Designing a minibinder against a Streptococcus suis DUF1366 protein

The target is a DUF1366 domain-containing protein from Streptococcus suis, and the sequence used may be just one domain of it. The site is a largely helical surface with many nonpolar side chains and scattered charges.

Target sequence: MDFIFGSKSMDYHLDGSPKHTRLVLVDELGSQIVCHLPADSITKSNDELVQEGADDIYNRFFPMRAENEKFNTIGERIAKFDGMIEEATKTIEKMKEQLGLSSASRSAFLRVVMSLYQKGMLSDEELAEMGLFDDNDVE

Starting binder, 83 residues: SLAGRKVLSREEQAELLERLQRRFEALGEKVMREGKTEENVRKMHDQMVETIAEAYSKYVISSKLMGLILTAALQVIVYALDN

Predicted structure:
Amino acid sequence: MDFIFGSKSMDYHLDGSPKHTRLVLVDELGSQIVCHLPADSITKSNDELVQEGADDIYNRFFPMRAENEKFNTIGERIAKFDGMIEEATKTIEKMKEQLGLSSASRSAFLRVVMSLYQKGMLSDEELAEMGLFDDNDVE
Amino acid sequence: SLAGRKVLSREEQAELLERLQRRFEALGEKVMREGKTEENVRKMHDQMVETIAEAYSKYVISSKLMGLILTAALQVIVYALDN
């Protein structure tokens, strides 16, 4: 369901001070929905207001999903990725030693690696960097 | 060829890695649920390879990103087989 910009106006307190931005969004069927946004939103572009209003509607109708999404931002995903880089470095060093893995786990992982290599998705250099085969240059 | 493969931003790489990790975890949980038979372990490995090959066909995968993907696969293999 897509909303487009309908109108915007300022609602005022009884003393005349700005209260909130009254945004009207229109859907494909002509139905209208009113969003009460912060008063300082009045200066935003129509495209920005449509996005802010859509977010307000989402938060009102799906509060549990909206709350869960607050903790899965782009910044949190990037931080997780950076942390995974550090863990991957440690795990690659363990693969080079091969002494830290069970025989079953090492054999299973080698099967994955060899299948990717045979499909041309790993180079000889990448394979050598893993230290899983007759590469005794462990320092 | 590289002509049909998308180069990923850092955010897109993180998203891809998260998706692949979830797929690998589901495969490992299936092995734990159905038993660590040679057949079930082989199916897990074949499906991991297929999942990685699908990503490789769609995206430009650097050596570093491939290392991360393989580390995620290894973590699941250890989880599923070493209990």
């Amino acid at each position: 369901m897509d909303f487009i910009f309908g109108s915007k106006s300022m609602d005022y307190h009884l003393d005349g001070s700005p209260k909130h931005t009254r945004l009207v969004l229109v859907d494909e069927l002509g139905s209208q929905i009113v969003c009460h946004l912060p008063a300082d939103s009045i200066t935003k572009s129509n495209d920005e207001l449509v996005q802010e209003g859509a977010d307000d509607i989402y938060n009102r109708f799906f509060p549990m999903r909206a709350e869960n999404e607050k903790f899965n931002t782009i910044g949190e995903r990037i931080a997780k990725f950076d942390g995974m880089i550090e863990e991957a470095t440690k795990t690659i060093e363990k693969m080079k030693e091969q002494l830290g893995l069970s025989s079953a786990s090492r054999s299973a992982f080698l099967r994955v690696v060899m299948s990717l290599y045979q499909k041309g998705m790993l180079s000889d250099e990448e394979l050598a960097e893993m230290g899983l085969f007759d590469d005794n240059d462990v320092e | 060829s590289l002509a049909g493969r998308k180069v990923l931003s850092r955010e897109e790489q993180a998203e891809l890695l998260e998706r692949l990790q979830r797929r690998f975890e589901a495969l490992g949980e299936k092995v734990m649920r159905e038993g660590k038979t040679e057949e079930n372990v082989r199916k897990m490995h074949d499906q991991m390879v297929e999942t990685i090959a699908e990503a490789y066909s769609k995206y430009v995968i650097s050596s570093k990103l491939m290392g991360l993907i393989l580390t995620a696969a290894l973590q699941v293999i250890v989880y599923a087989l070493d209990n």

Binder helix 1 lies against target F81, helix 2 runs from target R111 to M121, and helix 3 touches residues between target F81 and M130. All structures and outcomes are computed rather than measured, with changes in binding reflecting how a prediction model rates each interface. Every round makes replacements in the binder's parent sequence, the best design so far.

Round 1. L70->Y + L74->Q sharply decreases predicted affinity. In the parent, both leucines lie on helix 3 and touch target F109, with L70 also meeting target L122 and M130, and L74 meeting target T91 and M95. The variant has no reliable modelled pose. Polar groups may be costly to bury here, though neither replacement can be blamed alone.

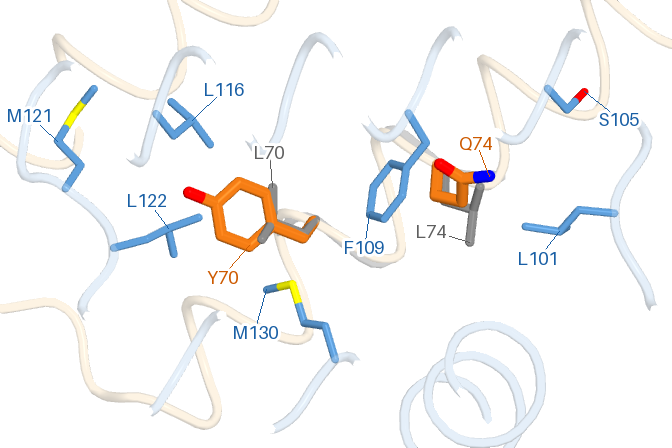
L70->Y + L74->Q laid onto the parent's pose near target F109, L122 and M130, with old side chains gray, new ones orange and target residues blue. Here and below, any dashes link polar atoms that lie close in one sampled model; only those that persist from model to model count as bonds in the text.

Round 2. L68->W + L74->H scores below the parent. Binder L68, also on helix 3, normally rests against target F81, I85 and A88. The model cannot place this variant with confidence, so crowding by tryptophan and poor burial of histidine are only possible explanations.

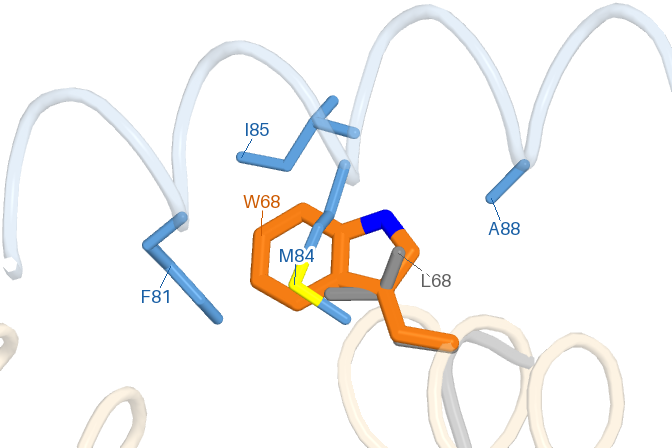
L68->W laid onto the parent's pose, beside target F81, M84, I85 and A88.

Round 3. E15->Y + Y56->W leaves predicted affinity about level, and the parent stays. Helix 1 loses the salt bridge from E15 to target R77, and the tyrosine finds no steady partner. On helix 2, tryptophan keeps the contact with target M121. As the pose shifts, binder E18 approaches the like charge of target E69 while binder R42 leaves that of target R111, changes that may offset each other.

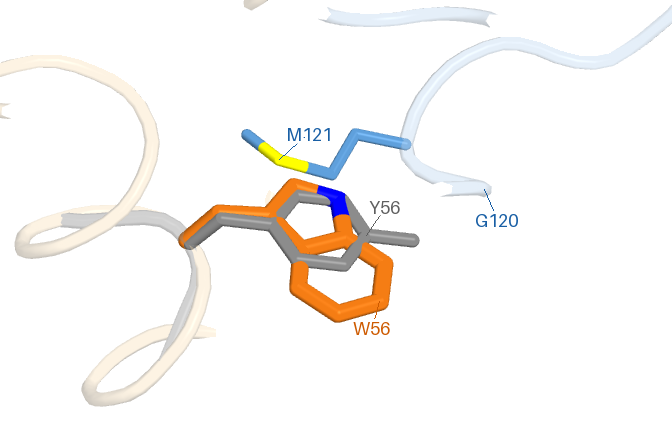
Y56->W near target G120 and M121, with the old binder laid onto the new pose.

Round 4. R42->E scores about the same as the parent and is not kept. This helix 2 position trades a nearby positive charge for a salt bridge with target R111, and binder E18 gains another with target R77. Both look favorable, so the contacts do not explain the flat result.

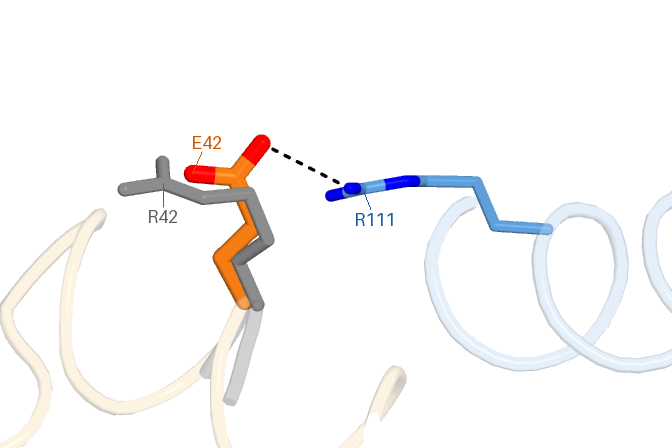
R42->E beside target R111.

Round 5. With Y56->S + L70->V, predicted affinity decreases. Both side chains shrink, which probably leaves less cover for target M121 and for the patch around target F109. No dependable pose is available to check this.

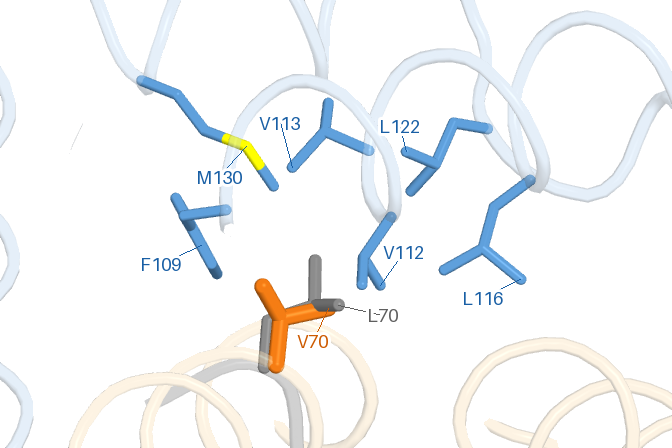
L70->V laid onto the parent's pose, near target F109, L116, L122 and M130.

Round 6. D46->W + D82->Y scores below the parent. Binder D46, on helix 2, has no steady target contact, whereas binder D82, on helix 3, hydrogen-bonds to target S102 and S105. Losing a compact acceptor beside those serines is a plausible cost, but the variant's placement is uncertain and the tryptophan may contribute.

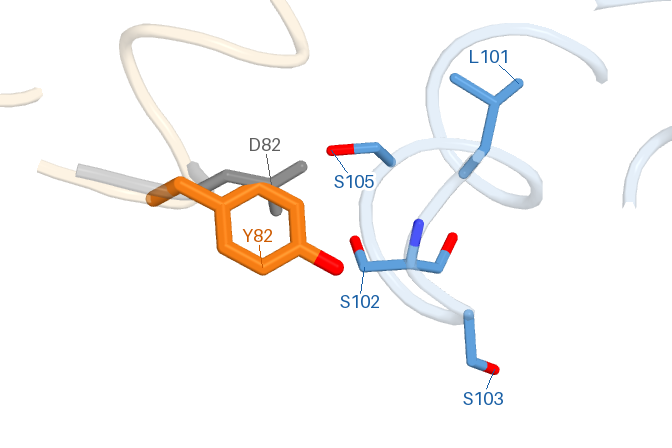
D82->Y laid onto the parent's pose, near target S102 and S105.

Round 7. Y56->R + L70->V brings a large decrease in predicted affinity, again without a trustworthy pose. It differs from round 5 only at binder position 56. The steeper fall suggests that a positive charge suits the neighborhood of target M121 even less than a small serine does.

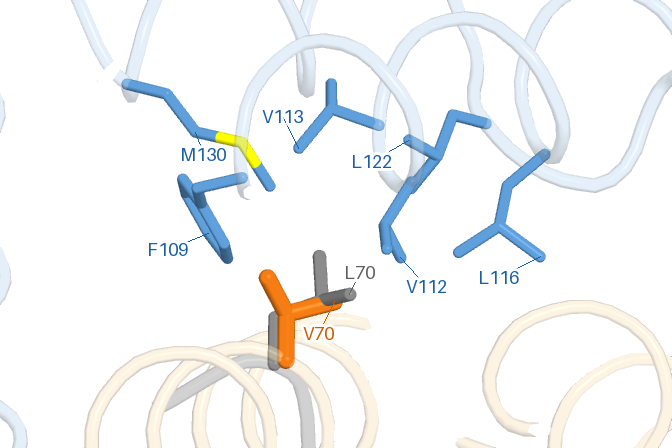
L70->V laid onto the parent's pose, with target F109, V112, L122 and M130 around it.

Round 8. I77->V decreases predicted affinity. Binder I77, on helix 3, fits against target S105, A108 and F109. Valine keeps the branched, nonpolar character with one carbon fewer, yet the model no longer settles on a pose. The isoleucine's full reach seems to matter.

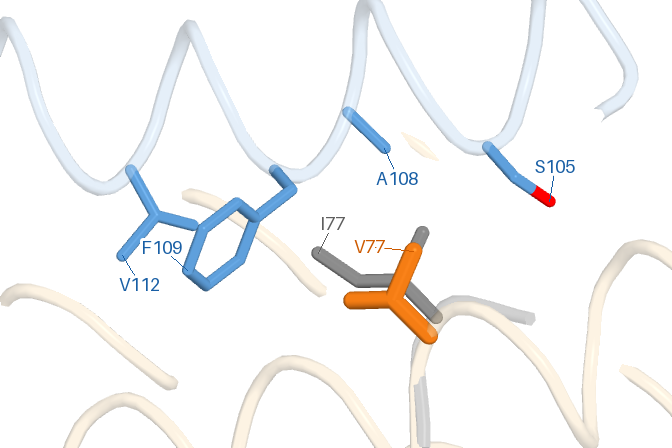
I77->V beside target S105, A108, F109 and V112.

Round 9. L70->P scores far below the parent, and its pose is unresolved. Proline lacks both leucine's reach toward target F109, L122 and M130 and the backbone hydrogen-bond donor that a helix uses. It may therefore damage the packing and helix 3 together.

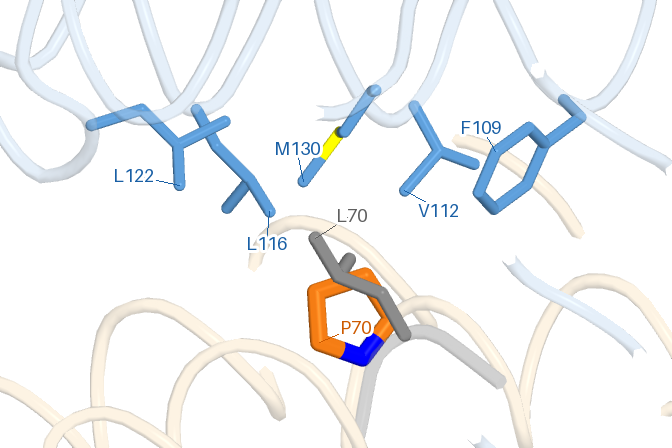
L70->P laid onto the parent's pose, near target F109, L122 and M130.

Round 10. Predicted affinity decreases with I52->V + L74->K. The first shortens a helix 2 side chain resting on target L116, and the second puts a charge where leucine meets target T91, M95 and F109. Either could weaken a nonpolar contact, and no convincing pose emerges to tell them apart.

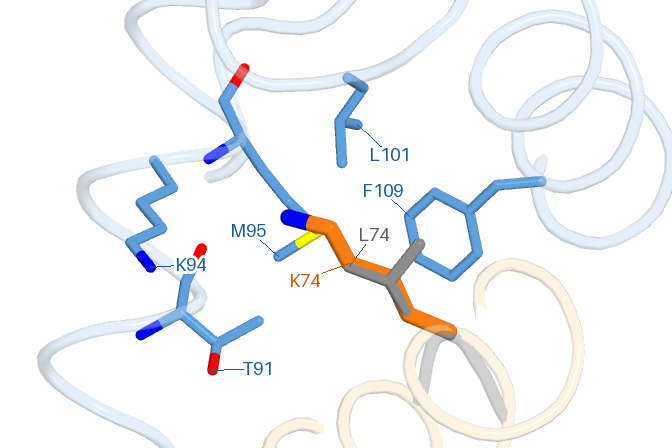
L74->K laid onto the parent's pose, near target T91, K94, M95 and F109.

Round 11. L74->A greatly increases predicted affinity and gives the new parent sequence. Alanine keeps target M95 and F109, gives up T91 and gains L99. The pose shifts, bringing binder T71 against target M95, binder L65 against target F81 and binder E25 against target F62. A small nonpolar side chain appears to let helix 3 seat better, which the larger glutamine, histidine and lysine presumably cannot do.

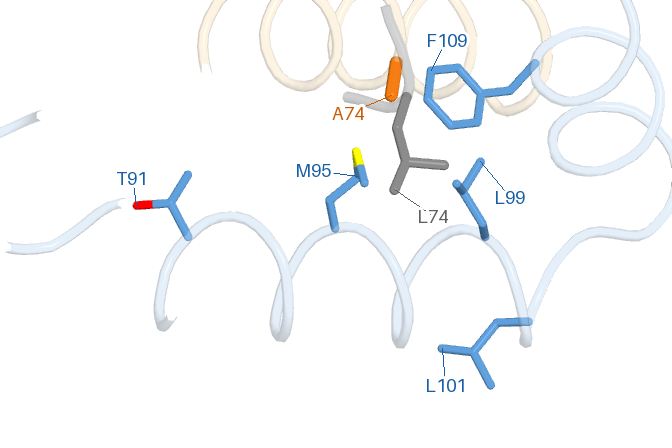
L74->A among target T91, M95, L99, L101 and F109.

Round 12. R10->H scores far below the new parent. On helix 1, arginine lies against target D82 and forms a salt bridge with it. Histidine, shorter and mostly uncharged, only grazes target Q51 in a shifted pose. This suggests that the charge pair helps anchor the helix.

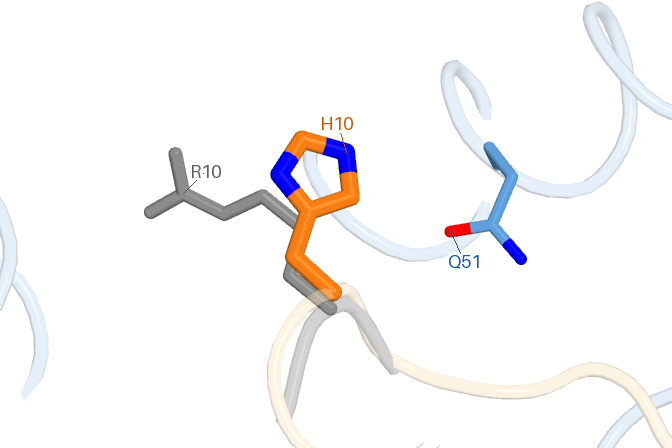
R10->H near target Q51, with the old binder laid onto the new pose.

Round 13. E15->K + E18->K causes predicted affinity to decrease steeply. In the current parent, binder E15 has no steady partner and E18 only brushes target R77. Neither lysine finds a lasting contact, and the pose moves, separating binder L17 and L65 from target F81 and binder E25 from target F62. Turning this part of helix 1 positive may repel it from target R77.

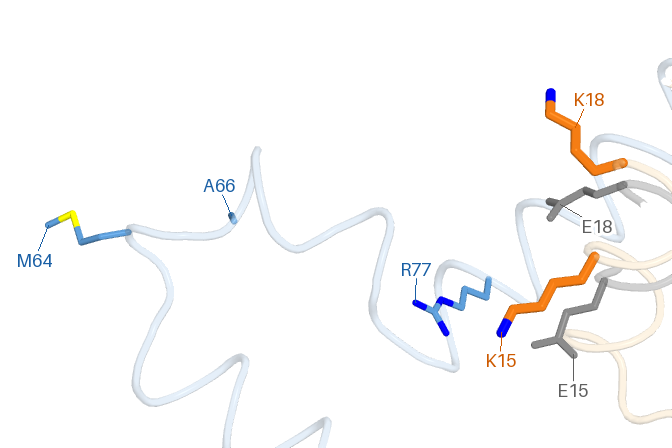
E15->K + E18->K with target M64, A66 and R77.

Round 14. G67->M + V78->L makes no appreciable difference to predicted affinity, so the parent stands. On helix 3, methionine reaches target I92, E126, E129 and M130, where glycine only skims I92. Leucine firms up valine's faint contact with target Q98, L99 and S105. The added packing brings no net gain, for reasons the contacts do not reveal.

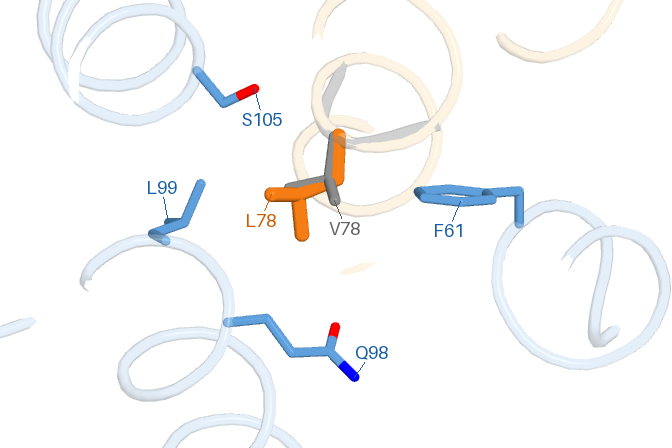
V78->L near target Q98, L99 and S105, with the old binder laid onto the new pose.

Round 15. A14->E scores far below the parent. Alanine on helix 1 sits against target F81, whereas glutamate forms a salt bridge with target K80 in a shifted pose. Binder R10 loses its bridge to target D82, and binder L17 and L65 come off target F81. One new charge pair apparently cannot repay the loss of that close fit.

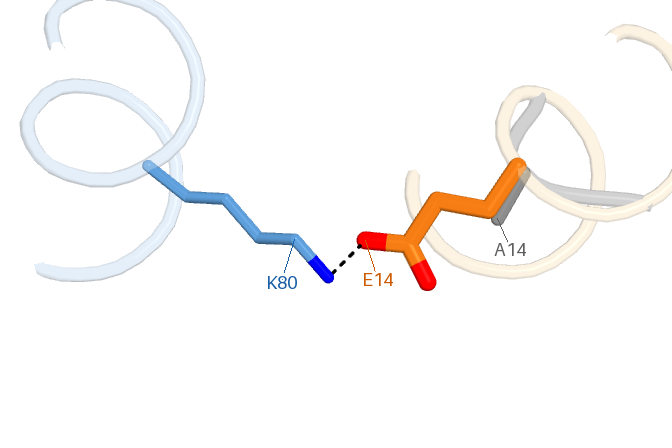
A14->E beside target K80, with the old binder laid onto the new pose.

Round 16. E11->L leaves predicted affinity essentially unchanged and is not carried forward. Both side chains lie against target I74 and I78 from helix 1. Leucine is the more natural chemical match for two isoleucines, but by itself it shows no clear benefit.

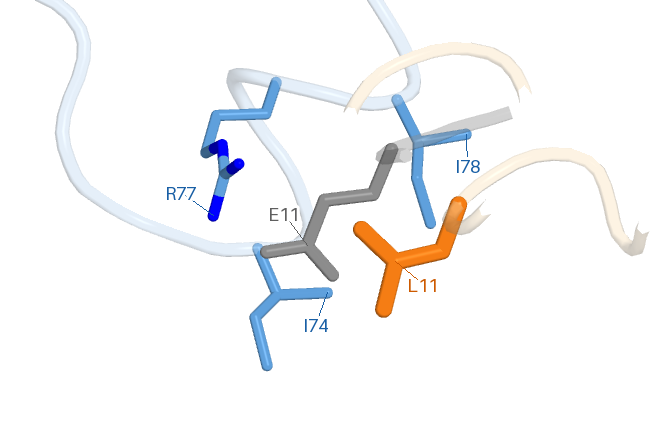
E11->L beside target I74, R77 and I78.

Round 17. Predicted affinity decreases markedly with L68->I + L70->F. In this parent, binder L68 contacts target M84, I85 and A88, while L70 still meets target F109, L122 and M130. Both replacements are nonpolar, yet the binder cannot be placed reliably. Shape probably matters at one or both positions, since isoleucine branches nearer the backbone and phenylalanine is broad and rigid.

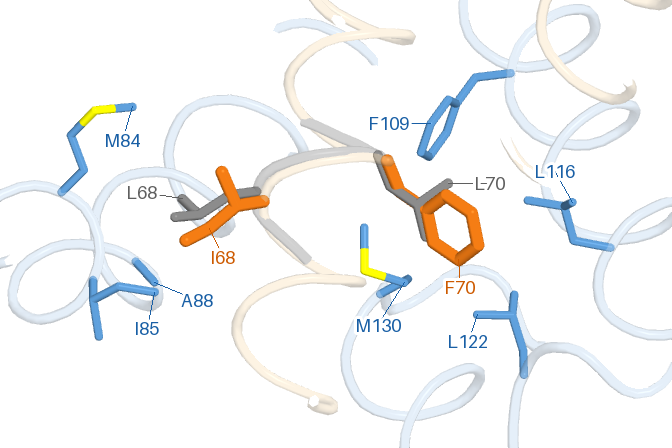
L68->I + L70->F laid onto the parent's pose, near target M84, I85, A88, F109, L122 and M130.

Round 18. E11->L + V78->L scores above the parent and is kept. Binder L11 retains the contact with target I74 and I78, and binder L78 presses against target Q98, L99 and S105, which valine scarcely reaches. Neither lifts the result in its earlier round, so two modest gains in nonpolar packing may be adding up. The credit belongs to the pair.

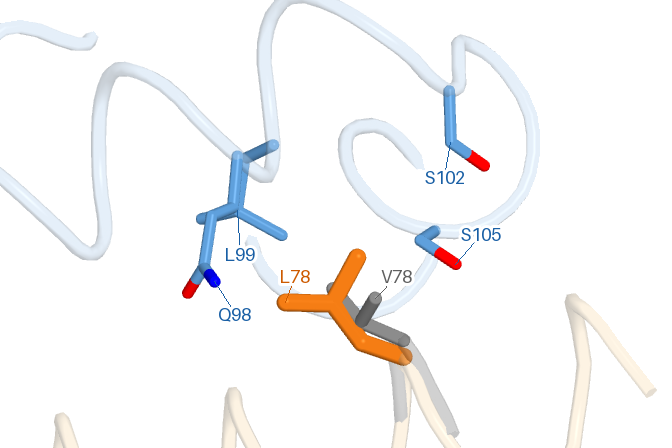
V78->L beside target Q98, L99, S102 and S105.

The best design carries E11->L + L74->A + V78->L. It scores far above the starting binder, and its interface is modelled with confidence.

Final sequence: SLAGRKVLSRLEQAELLERLQRRFEALGEKVMREGKTEENVRKMHDQMVETIAEAYSKYVISSKLMGLILTAAAQVILYALDN

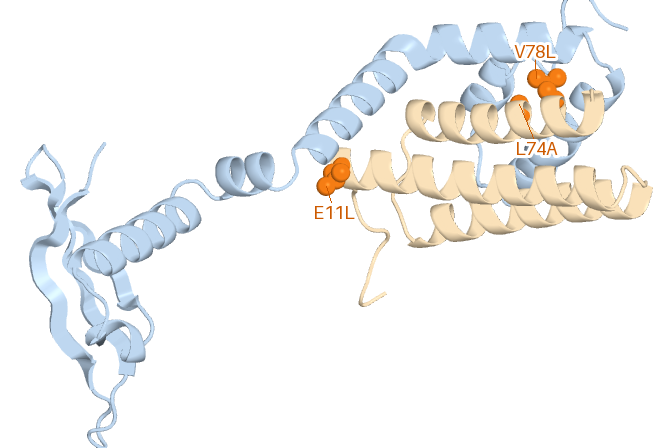
The final complex, with the target pale blue, the binder pale orange and side chains that differ from the start as orange spheres.

The predictions favor a closely fitted nonpolar face on binder helix 3. That means a small alanine at 74 against target M95 and F109, isoleucine at 77, and the original leucines at 68 and 70, although the evidence for those leucines comes mostly from paired replacements. Leucine at binder 78 is favored together with leucine at 11.

On binder helix 1, the model prefers a compact A14 against target F81 and the long, positive R10 opposite target D82, with E18 pairing with target R77 in the final design. More tentatively, it favors an aromatic side chain at binder 56 against target M121, and binder D82 beside target S102 and S105.

The changes to avoid, by these predictions, are proline at binder 70, a shorter side chain at 77, glutamate at 14, lysines at both 15 and 18, and probably large polar residues at 74. An extra salt bridge or added bulk does not reliably increase predicted affinity, and the largest gain comes from a smaller side chain that seems to let its neighbors fit.